# Tuning a minibinder to a YigZ family protein

The surface covered by the binder was a pair of neighboring helices and the loops beside them on a YigZ family protein from Bacillota. It mixed small, nonpolar side chains with charged lysine, arginine and glutamate.

Target sequence: MSADLPPGAVPAPGPDAPPAYRTVARPAEAELVIKRSRFIGAVWPVTTREEAEARIAERTALHARATHNVPAYRVGLGFLVESCSDGGEPAGTAGRPALGVLQKEDLRGVALVVTRYFGGTLLGAAGLVRAYTDAAVAAIRAAGVVEMQLCQRLDVEVPYALLGKVQYLLHAHAVHTGEPQYGASVVLPAWLPAGRARTVAGEVTEWTSGQARVDPGPYAYLPREPVGRAGA

Starting 84-residue minibinder: STEEEKEEKLEFIDKLMDGMDNPEDQFEDAEDILDLIDVLQYYGILNDETAAELRAAAEEAAAAGKKPTKDEVETALKEGVERQ

Modelled complex:
């Protein structure tokens, strides 16, 4: 496990991990008022079941006086774990709708709570399904959706004479470059898309006439700028 | 588009309707039906034209004092998908 992960990176097990996944970009919340009830959706990026459950417990405690706290989460890249609860609403009217939004948007590594303060006007079952759907959607839009791209770290060791050339080449291909490490030679940490790392390593070796040493490192998911926005 | 996509949409309606626990047999007024249409439009089960058509029908039925059963609503939704 590398201590030098770039901002927002999530460790990955190796080259056979899924090449990408979608998640929320940041913690966020949004509030809707429907039939005088307040529906407060909140989402967090999470990496483990334990983290998801901790966020949900924390949020539920924060709103302990609310009429309902409806949790849902989807975590895991290889083995997906999904969970939801109706939080005291009629079965199938709250938790399933909230989880359904996470499924429709194909979001992983996400925890969600929709909190309801009852406002005195009853909703039918379909109205509840709609309300919890809309609150989950609003929270996700507020958080924004990001694609996490599988990357591999390369450590490129190069003589000082070739530093500029190699930095130029790495900047053309890398998703993220770390701070150079200056010694007898220079070590340039870079994170490249996993599917291109071997090709770029070969190019660096060729362009430096074998004077660069390229050491492959661990895998991690790094955020990519989203094309379509869920909001922000 | 394809028959496979249509079948998936019909299955979605089945799962949504079956998964809702409704101790009161649900559709006492038009608002419940309109909310259901909006959810199906969100999921892309109903396109915009079909959703508008079904909303208008639900509003017309409500103005006439009709209270459709769950089965009647499900049938109308599925017939809407078939016409797409």
């Amino acid at each position: 496990m590398s201590a030098d992960l770039p901002p927002g990176a999530v460790p990955a097990p190796g080259p056979d991990a899924p090449p990408a996944y979608r998640t929320v970009a940041r913690p966020a919340e949004a509030e809707l008022v429907i039939k005088r009830s307040r529906f407060i959706g909140a989402v967090w990026p999470v990496t483990t079941r334990e983290e998801a459950e901790a966020r949900i417990a924390e949020r539920t405690a924060l709103h302990a006086r609310a009429t309902h706290n409806v949790p849902a989460y989807r975590v895991g890249l290889g083995f997906l774990v999904e969970s939801c609860s109706d939080g005291g609403e009629p079965a199938g009217t709250a938790g399933r709708p909230a989880l359904g939004v996470l499924q429709k948007e194909d979001l992983r590594g996400v925890a969600l709570v929709v909190t309801r303060y009852f406002g005195g006007t009853l909703l039918g079952a379909a109205g509840l399904v709609r309300a919890y759907t809309d609150a989950a959607v609003a929270a996700i839009r507020a958080a924004g959706v990001v694609e996490m791209q599988l990357c591999q770290r390369l450590d490129v060791e190069v003589p000082y004479a070739l530093l500029g050339k190699v930095q130029y080449l790495l900047h053309a291909h890398a998703v993220h470059t770390g701070e150079p490490q200056y010694g007898a030679s220079v070590v340039l940490p870079a994170w490249l898309p996993a599917g291109r790392a071997r090709t770029v390593a070969g190019e660096v070796t060729e362009w430096t006439s074998g004077q660069a040493r390229v050491d492959p490192g661990p895998y991690a998911y790094l955020p990519r700028e989203p094309v379509g926005r869920a909001g922000a | 588009s394809t028959e496979e996509e249509k079948e998936e949409k019909l299955e979605f309606i089945d799962k949504l309707m079956d998964g809702m626990d409704n101790p009161e047999d649900q559709f006492e007024d038009a608002e419940d039906i309109l909310d259901l249409i909006d959810v199906l439009q969100y999921y892309g089960i109903l396109n915009d034209e079909t959703a508008a058509e079904l909303r208008a029908a639900a509003e017309e039925a409500a103005a006439a004092g009709k209270k459709p059963t769950k089965d009647e609503v499900e049938t109308a939704l599925k017939e809407g998908v078939e016409r797409q």

Nothing was measured in a lab: the structures were computed, and each effect was judged by how a prediction model rated the interface. Every round mutated the binder and compared it with the incumbent, the best design up to that point.

## The second helix and the loop before it

The first round tested Y43K. The binder's Y43, on its second helix, lay against target G100 and K104 and hydrogen-bonded to the backbone of target V101. The mutation was predicted to be very harmful, and the model could no longer place the binder reliably. Lysine probably fitted badly because it removed a broad ring and brought positive charge near target K104.

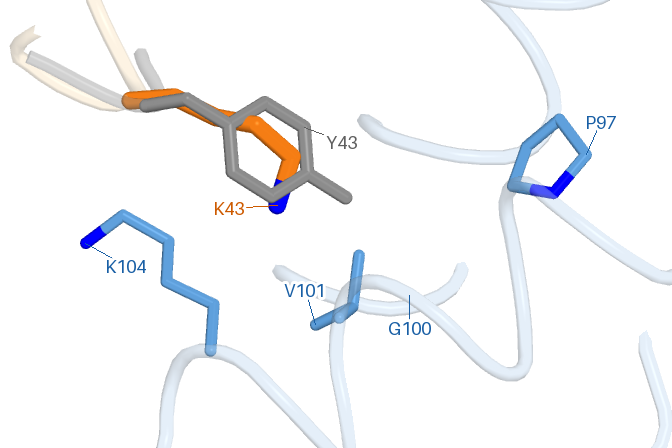
Y43K near target G100, V101 and K104, with the old side chain in gray, the new one in orange and target residues in blue. These views use one predicted model apiece and draw its polar contacts as dashes; a bond that most other predictions lack is treated as absent in the text.

G19P changed a loop glycine that only grazed target A91 and G92. Predicted affinity rose sharply, and this variant became the incumbent. The proline rested against target G92 and T93, while binder D32 and L36 gained contact with target A126 and binder D35 lost touch with target G127. Proline restricts the backbone, so it may have steadied the loop as well as adding contact surface.

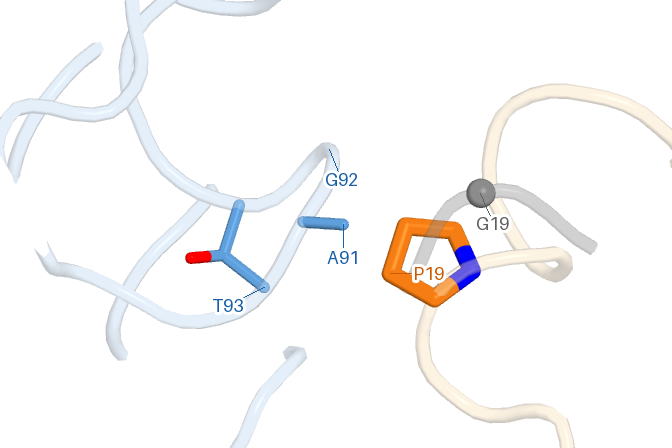
G19P beside target A91, G92 and T93.

N22G altered a residue in the same loop that had no lasting contact with the target. It was predicted to be helpful and was carried forward. The glycine did not engage the target either, so contacts do not explain the gain, though it may have eased a turn in the loop.

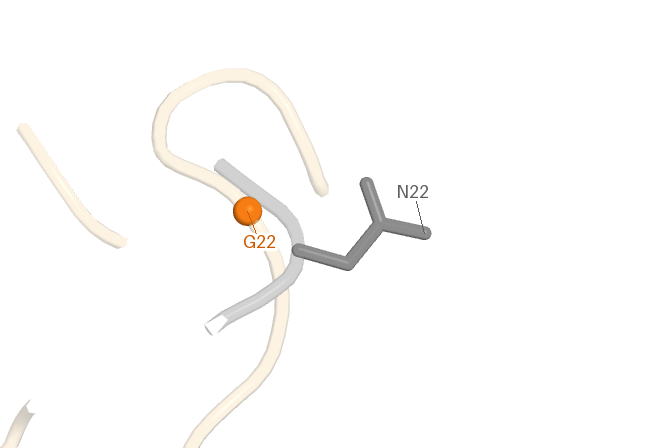
N22G, with no target residue close enough to be drawn.

Y43F removed the hydroxyl from the tyrosine that met target G100, V101 and K104. The change was predicted to be neutral and was not kept. Phenylalanine gave up the hydrogen bond but nestled against target G100, V101, K104 and T133, and binder L16 gained contact with target V129. The ring seemed to matter more than its hydroxyl.

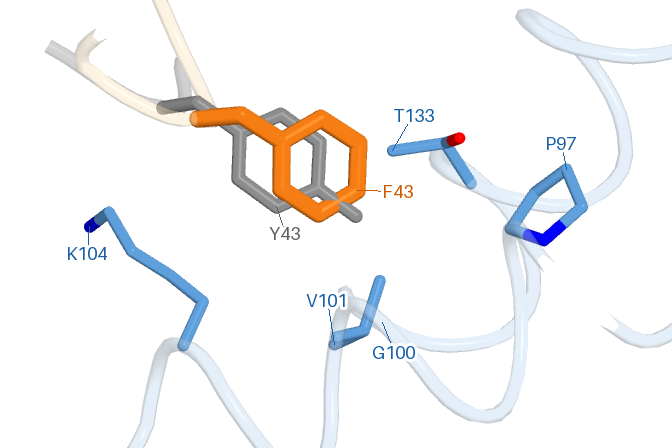
Y43F among target G100, V101, K104 and T133.

D29E lengthened an acidic loop residue that brushed target K35. Predicted affinity held about level, and the incumbent stayed. The glutamate found no regular partner, suggesting that the original contact had contributed little.

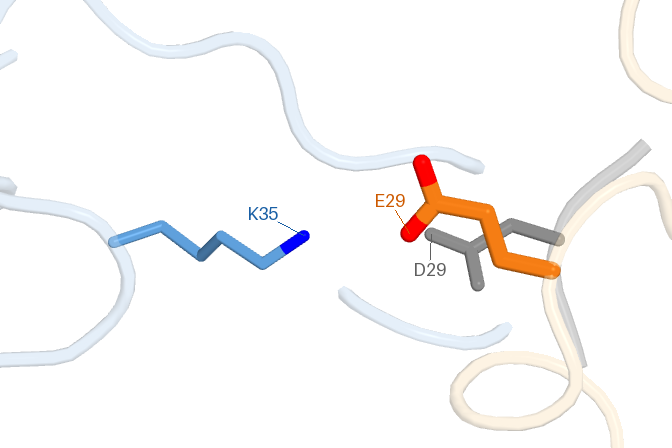
D29E near target K35.

## Across the target's helices

The next round paired L16Y with D35S. The binder's L16, on its first helix, skimmed target V129, while its D35 formed a salt bridge with target R130. Together they were predicted to be strongly deleterious. Tyrosine made firmer contact with V129, but serine touched R130 without pairing with its charge. Binder L36 also lost target A126, and binder Y42 lost target V101. The missing salt bridge was a plausible cause, although neither mutation was tested alone.

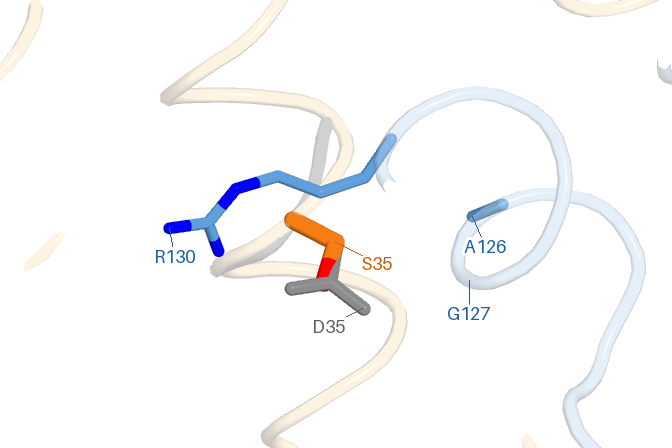
D35S near target A126, G127 and R130.

Y42A cut back a tyrosine that spanned target V101, K104, T133 and V137 and hydrogen-bonded to target E105. Predicted affinity fell steeply, and no dependable binding arrangement emerged. A methyl group presumably could not cover the patch between the target's helices as the ring had.

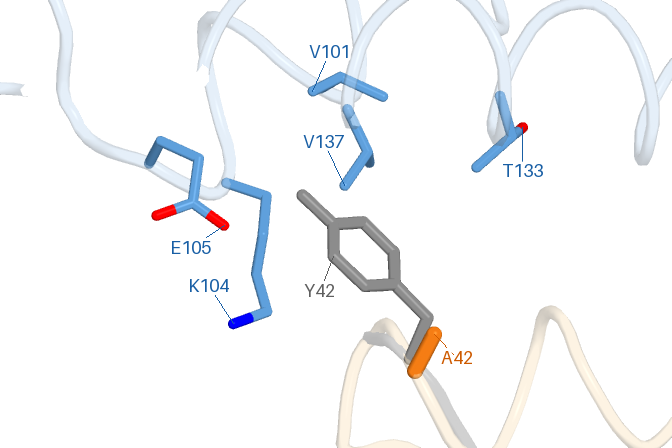
Y42A beside target V101, K104, E105, T133 and V137.

P19Q and Y43M came together, replacing the proline at target G92 and T93 and the tyrosine at target G100, V101 and K104. The pair was predicted to be very harmful. The binder settled in a different position, with glutamine hydrogen-bonding to the backbone of target A91 and methionine lying on target R96 and P97. New contacts formed elsewhere, but several were lost, including the salt bridge from binder E31 to target K35. Replacing two rigid residues with flexible ones may have loosened the fit, though their shares could not be separated.

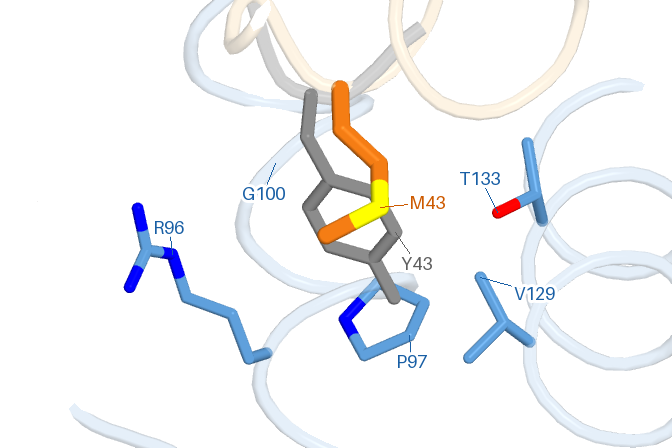
Y43M with target R96, P97, G100, V129 and T133.

V39I added a carbon to a valine seated against target V129 and R130. This was predicted to be deleterious. Isoleucine kept both partners and binder D35 gained target A126, but binder Y42 lost target V101. The extra bulk may have nudged the helix out of its best position.

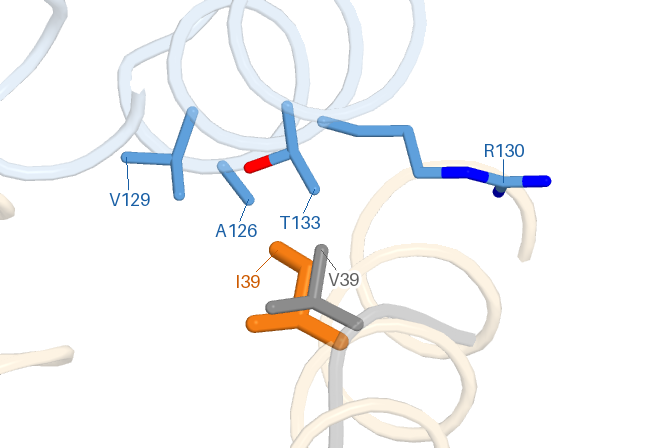
V39I near target V129 and R130.

Y42F took the hydroxyl from the tyrosine that bonded to target E105. Predicted affinity fell. The ring retained its contacts with target V101, K104, T133 and V137, and a backbone hydrogen bond to K104 appeared, but the bond to E105 was gone. Unlike at binder position 43, the hydroxyl here appeared to contribute.

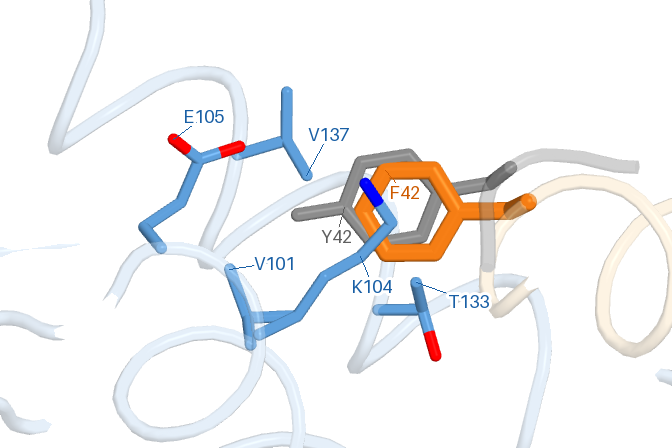
Y42F among target V101, K104, E105, T133 and V137.

D32K reversed the charge of a helix residue in light contact with target A126 and G127. The mutation was predicted to be harmful. Lysine only grazed target L123 and A126, and binder P19 lost target G92, despite new contacts from binder L16 and D25. Positive charge may have been unwelcome in the region of target K35 and R130, but the contacts showed no direct conflict.

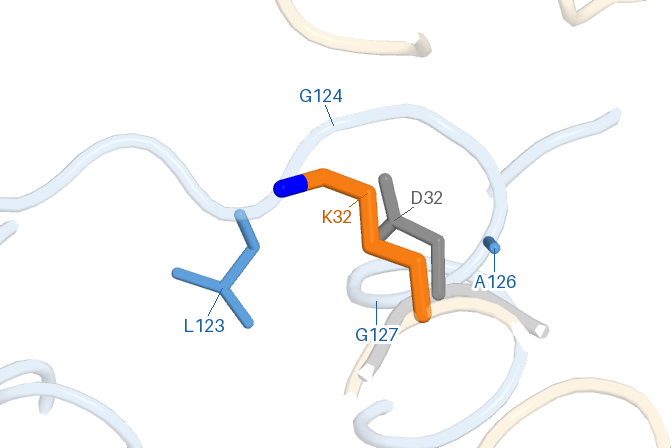
D32K near target L123, G124, A126 and G127.

Y42E put an acid in place of the ring that covered target V101, K104, T133 and V137. It was predicted to be severely deleterious, and the binder's placement became uncertain. As with alanine, losing the ring was the likely problem, perhaps compounded by repulsion from target E105 and D134.

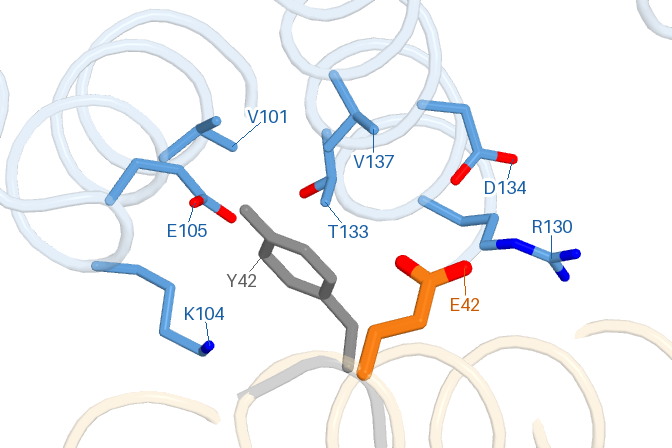
Y42E with target V101, K104, E105, D134 and V137.

## Position 43 and the binder's framework

Y43F returned alongside L77F. The tyrosine still met target G100, V101 and K104, whereas L77, on the binder's fourth helix, made no sustained contact with the target. The combination was predicted to be beneficial and became the incumbent. F43 again lay against target G100, V101, K104 and T133, and F77 stayed off the interface. Since Y43F alone had been neutral, the gain probably came from L77F or from the pairing, perhaps through packing within the binder.

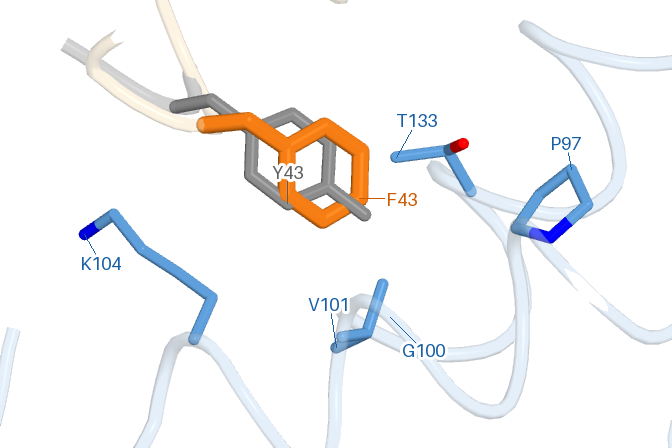
Y43F beside target G100, V101, K104 and T133.

P19G and F43Y then restored two starting residues, removing the proline at target G92 and T93 and the phenylalanine at target G100, V101, K104 and T133. Predicted affinity dropped a long way. Tyrosine regained its hydrogen bond to the V101 backbone, while glycine merely brushed target A91, T93 and A125. The earlier single mutations pointed to the lost proline as the likelier cause.

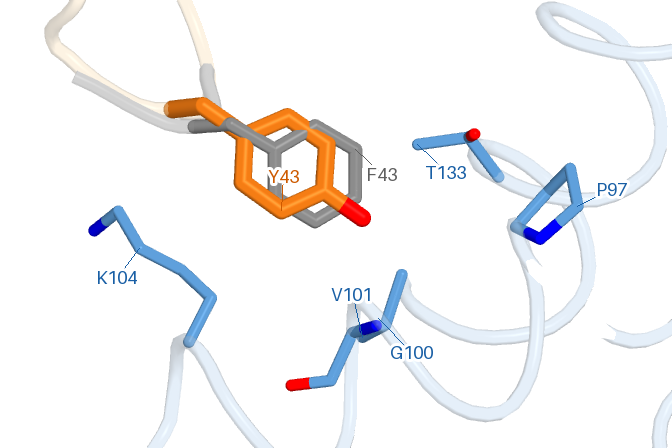
F43Y beside target G100, V101, K104 and T133.

## Around target K35, A126 and R130

E31A removed the binder glutamate that formed a salt bridge with target K35. It was predicted to be harmless, but brought no gain and was not adopted. Alanine made no lasting target contact, so the bridge appeared dispensable, as charge pairs exposed to water often are.

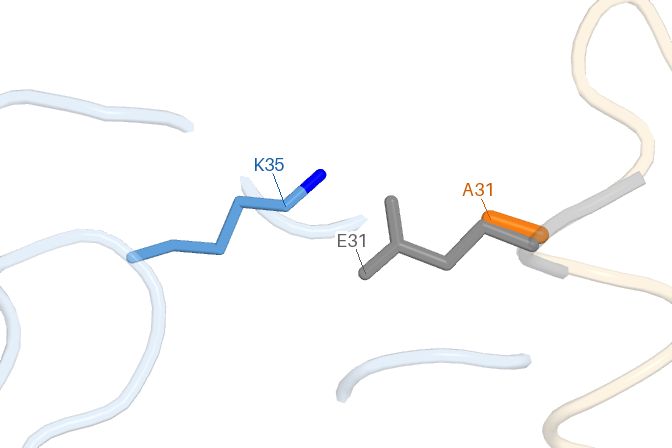
E31A near target K35.

E31P replaced the same salt-bridging glutamate with proline. This time predicted affinity fell. Proline also stayed clear of the target, but alanine had shown that the bridge could go. The likelier cost was strain in the binder's second helix, since proline lacks the amide hydrogen that helical bonding uses.

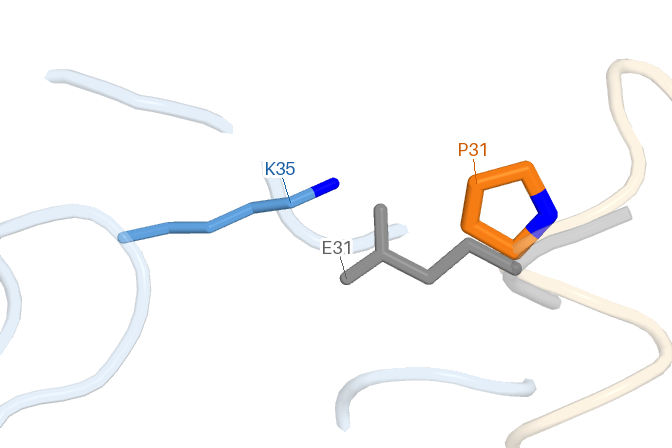
E31P near target K35.

M20L was combined with D35Q. The binder's M20 lay across target A125 and A126, and its D35 paired with target R130. The double mutation was predicted to be highly deleterious. Leucine kept only A125, and glutamine touched R130 without a salt bridge. Either loss could have mattered, although this echoed the earlier variant that removed the charge of binder D35.

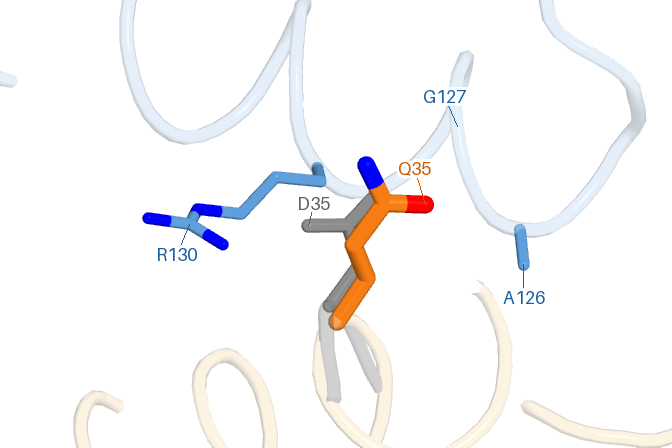
D35Q near target A126, G127 and R130.

L36F enlarged a leucine that rested on target A126. It was predicted to be harmful, and the incumbent stood. Phenylalanine still met A126, and binder D35 gained contact there too, but binder M20 lost both target A125 and A126. The ring may have crowded the methionine out.

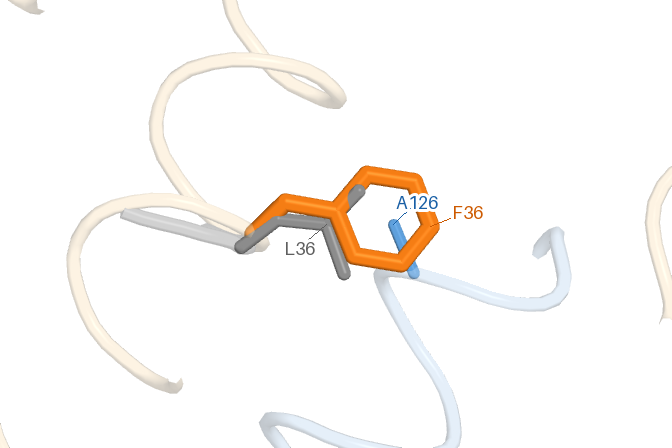
L36F beside target A126.

## What the predictions favor on this surface

The best design overall carried G19P, N22G, Y43F and L77F. Its interface was modelled with confidence, and its predicted affinity was far above that of the starting binder.

Final sequence: STEEEKEEKLEFIDKLMDPMDGPEDQFEDAEDILDLIDVLQYFGILNDETAAELRAAAEEAAAAGKKPTKDEVETAFKEGVERQ

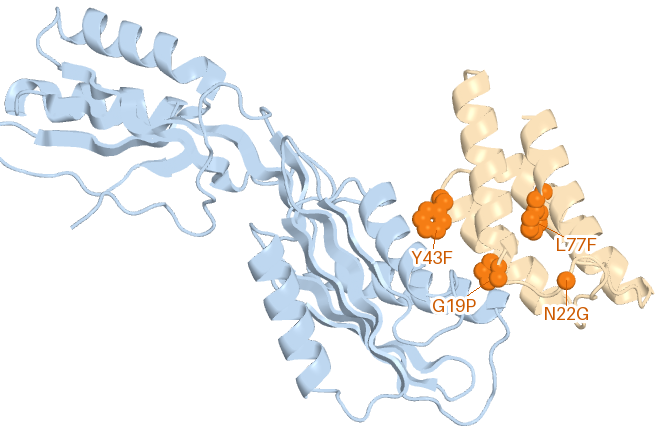
The final complex, with the target in pale blue, the binder in pale orange and the side chains that differ from the start as orange spheres.

The predictions favor two adjacent aromatic rings on the binder's second helix. Position 42 did best as tyrosine, covering target V101, K104, T133 and V137 while bonding to E105. Position 43 accepted tyrosine or phenylalanine. In the binder's loop, they favor proline at 19, against target G92 and T93, and glycine at 22. F77 accompanied a gain without contacting the target.

Around target A125 to R130, they favor keeping the binder's V39 and L36 at their present size. Binder D35 and M20 also look worth retaining, although each was changed only in a double mutant. Binder D38 formed another salt bridge with target R130 but went untested, while the bridge from binder E31 to target K35 appeared optional.

The changes to avoid in the binder, according to these predictions, are alanine or glutamate at 42, lysine at 43 or 32, extra bulk at 36 or 39, proline at helical position 31, and loss of the loop proline at 19.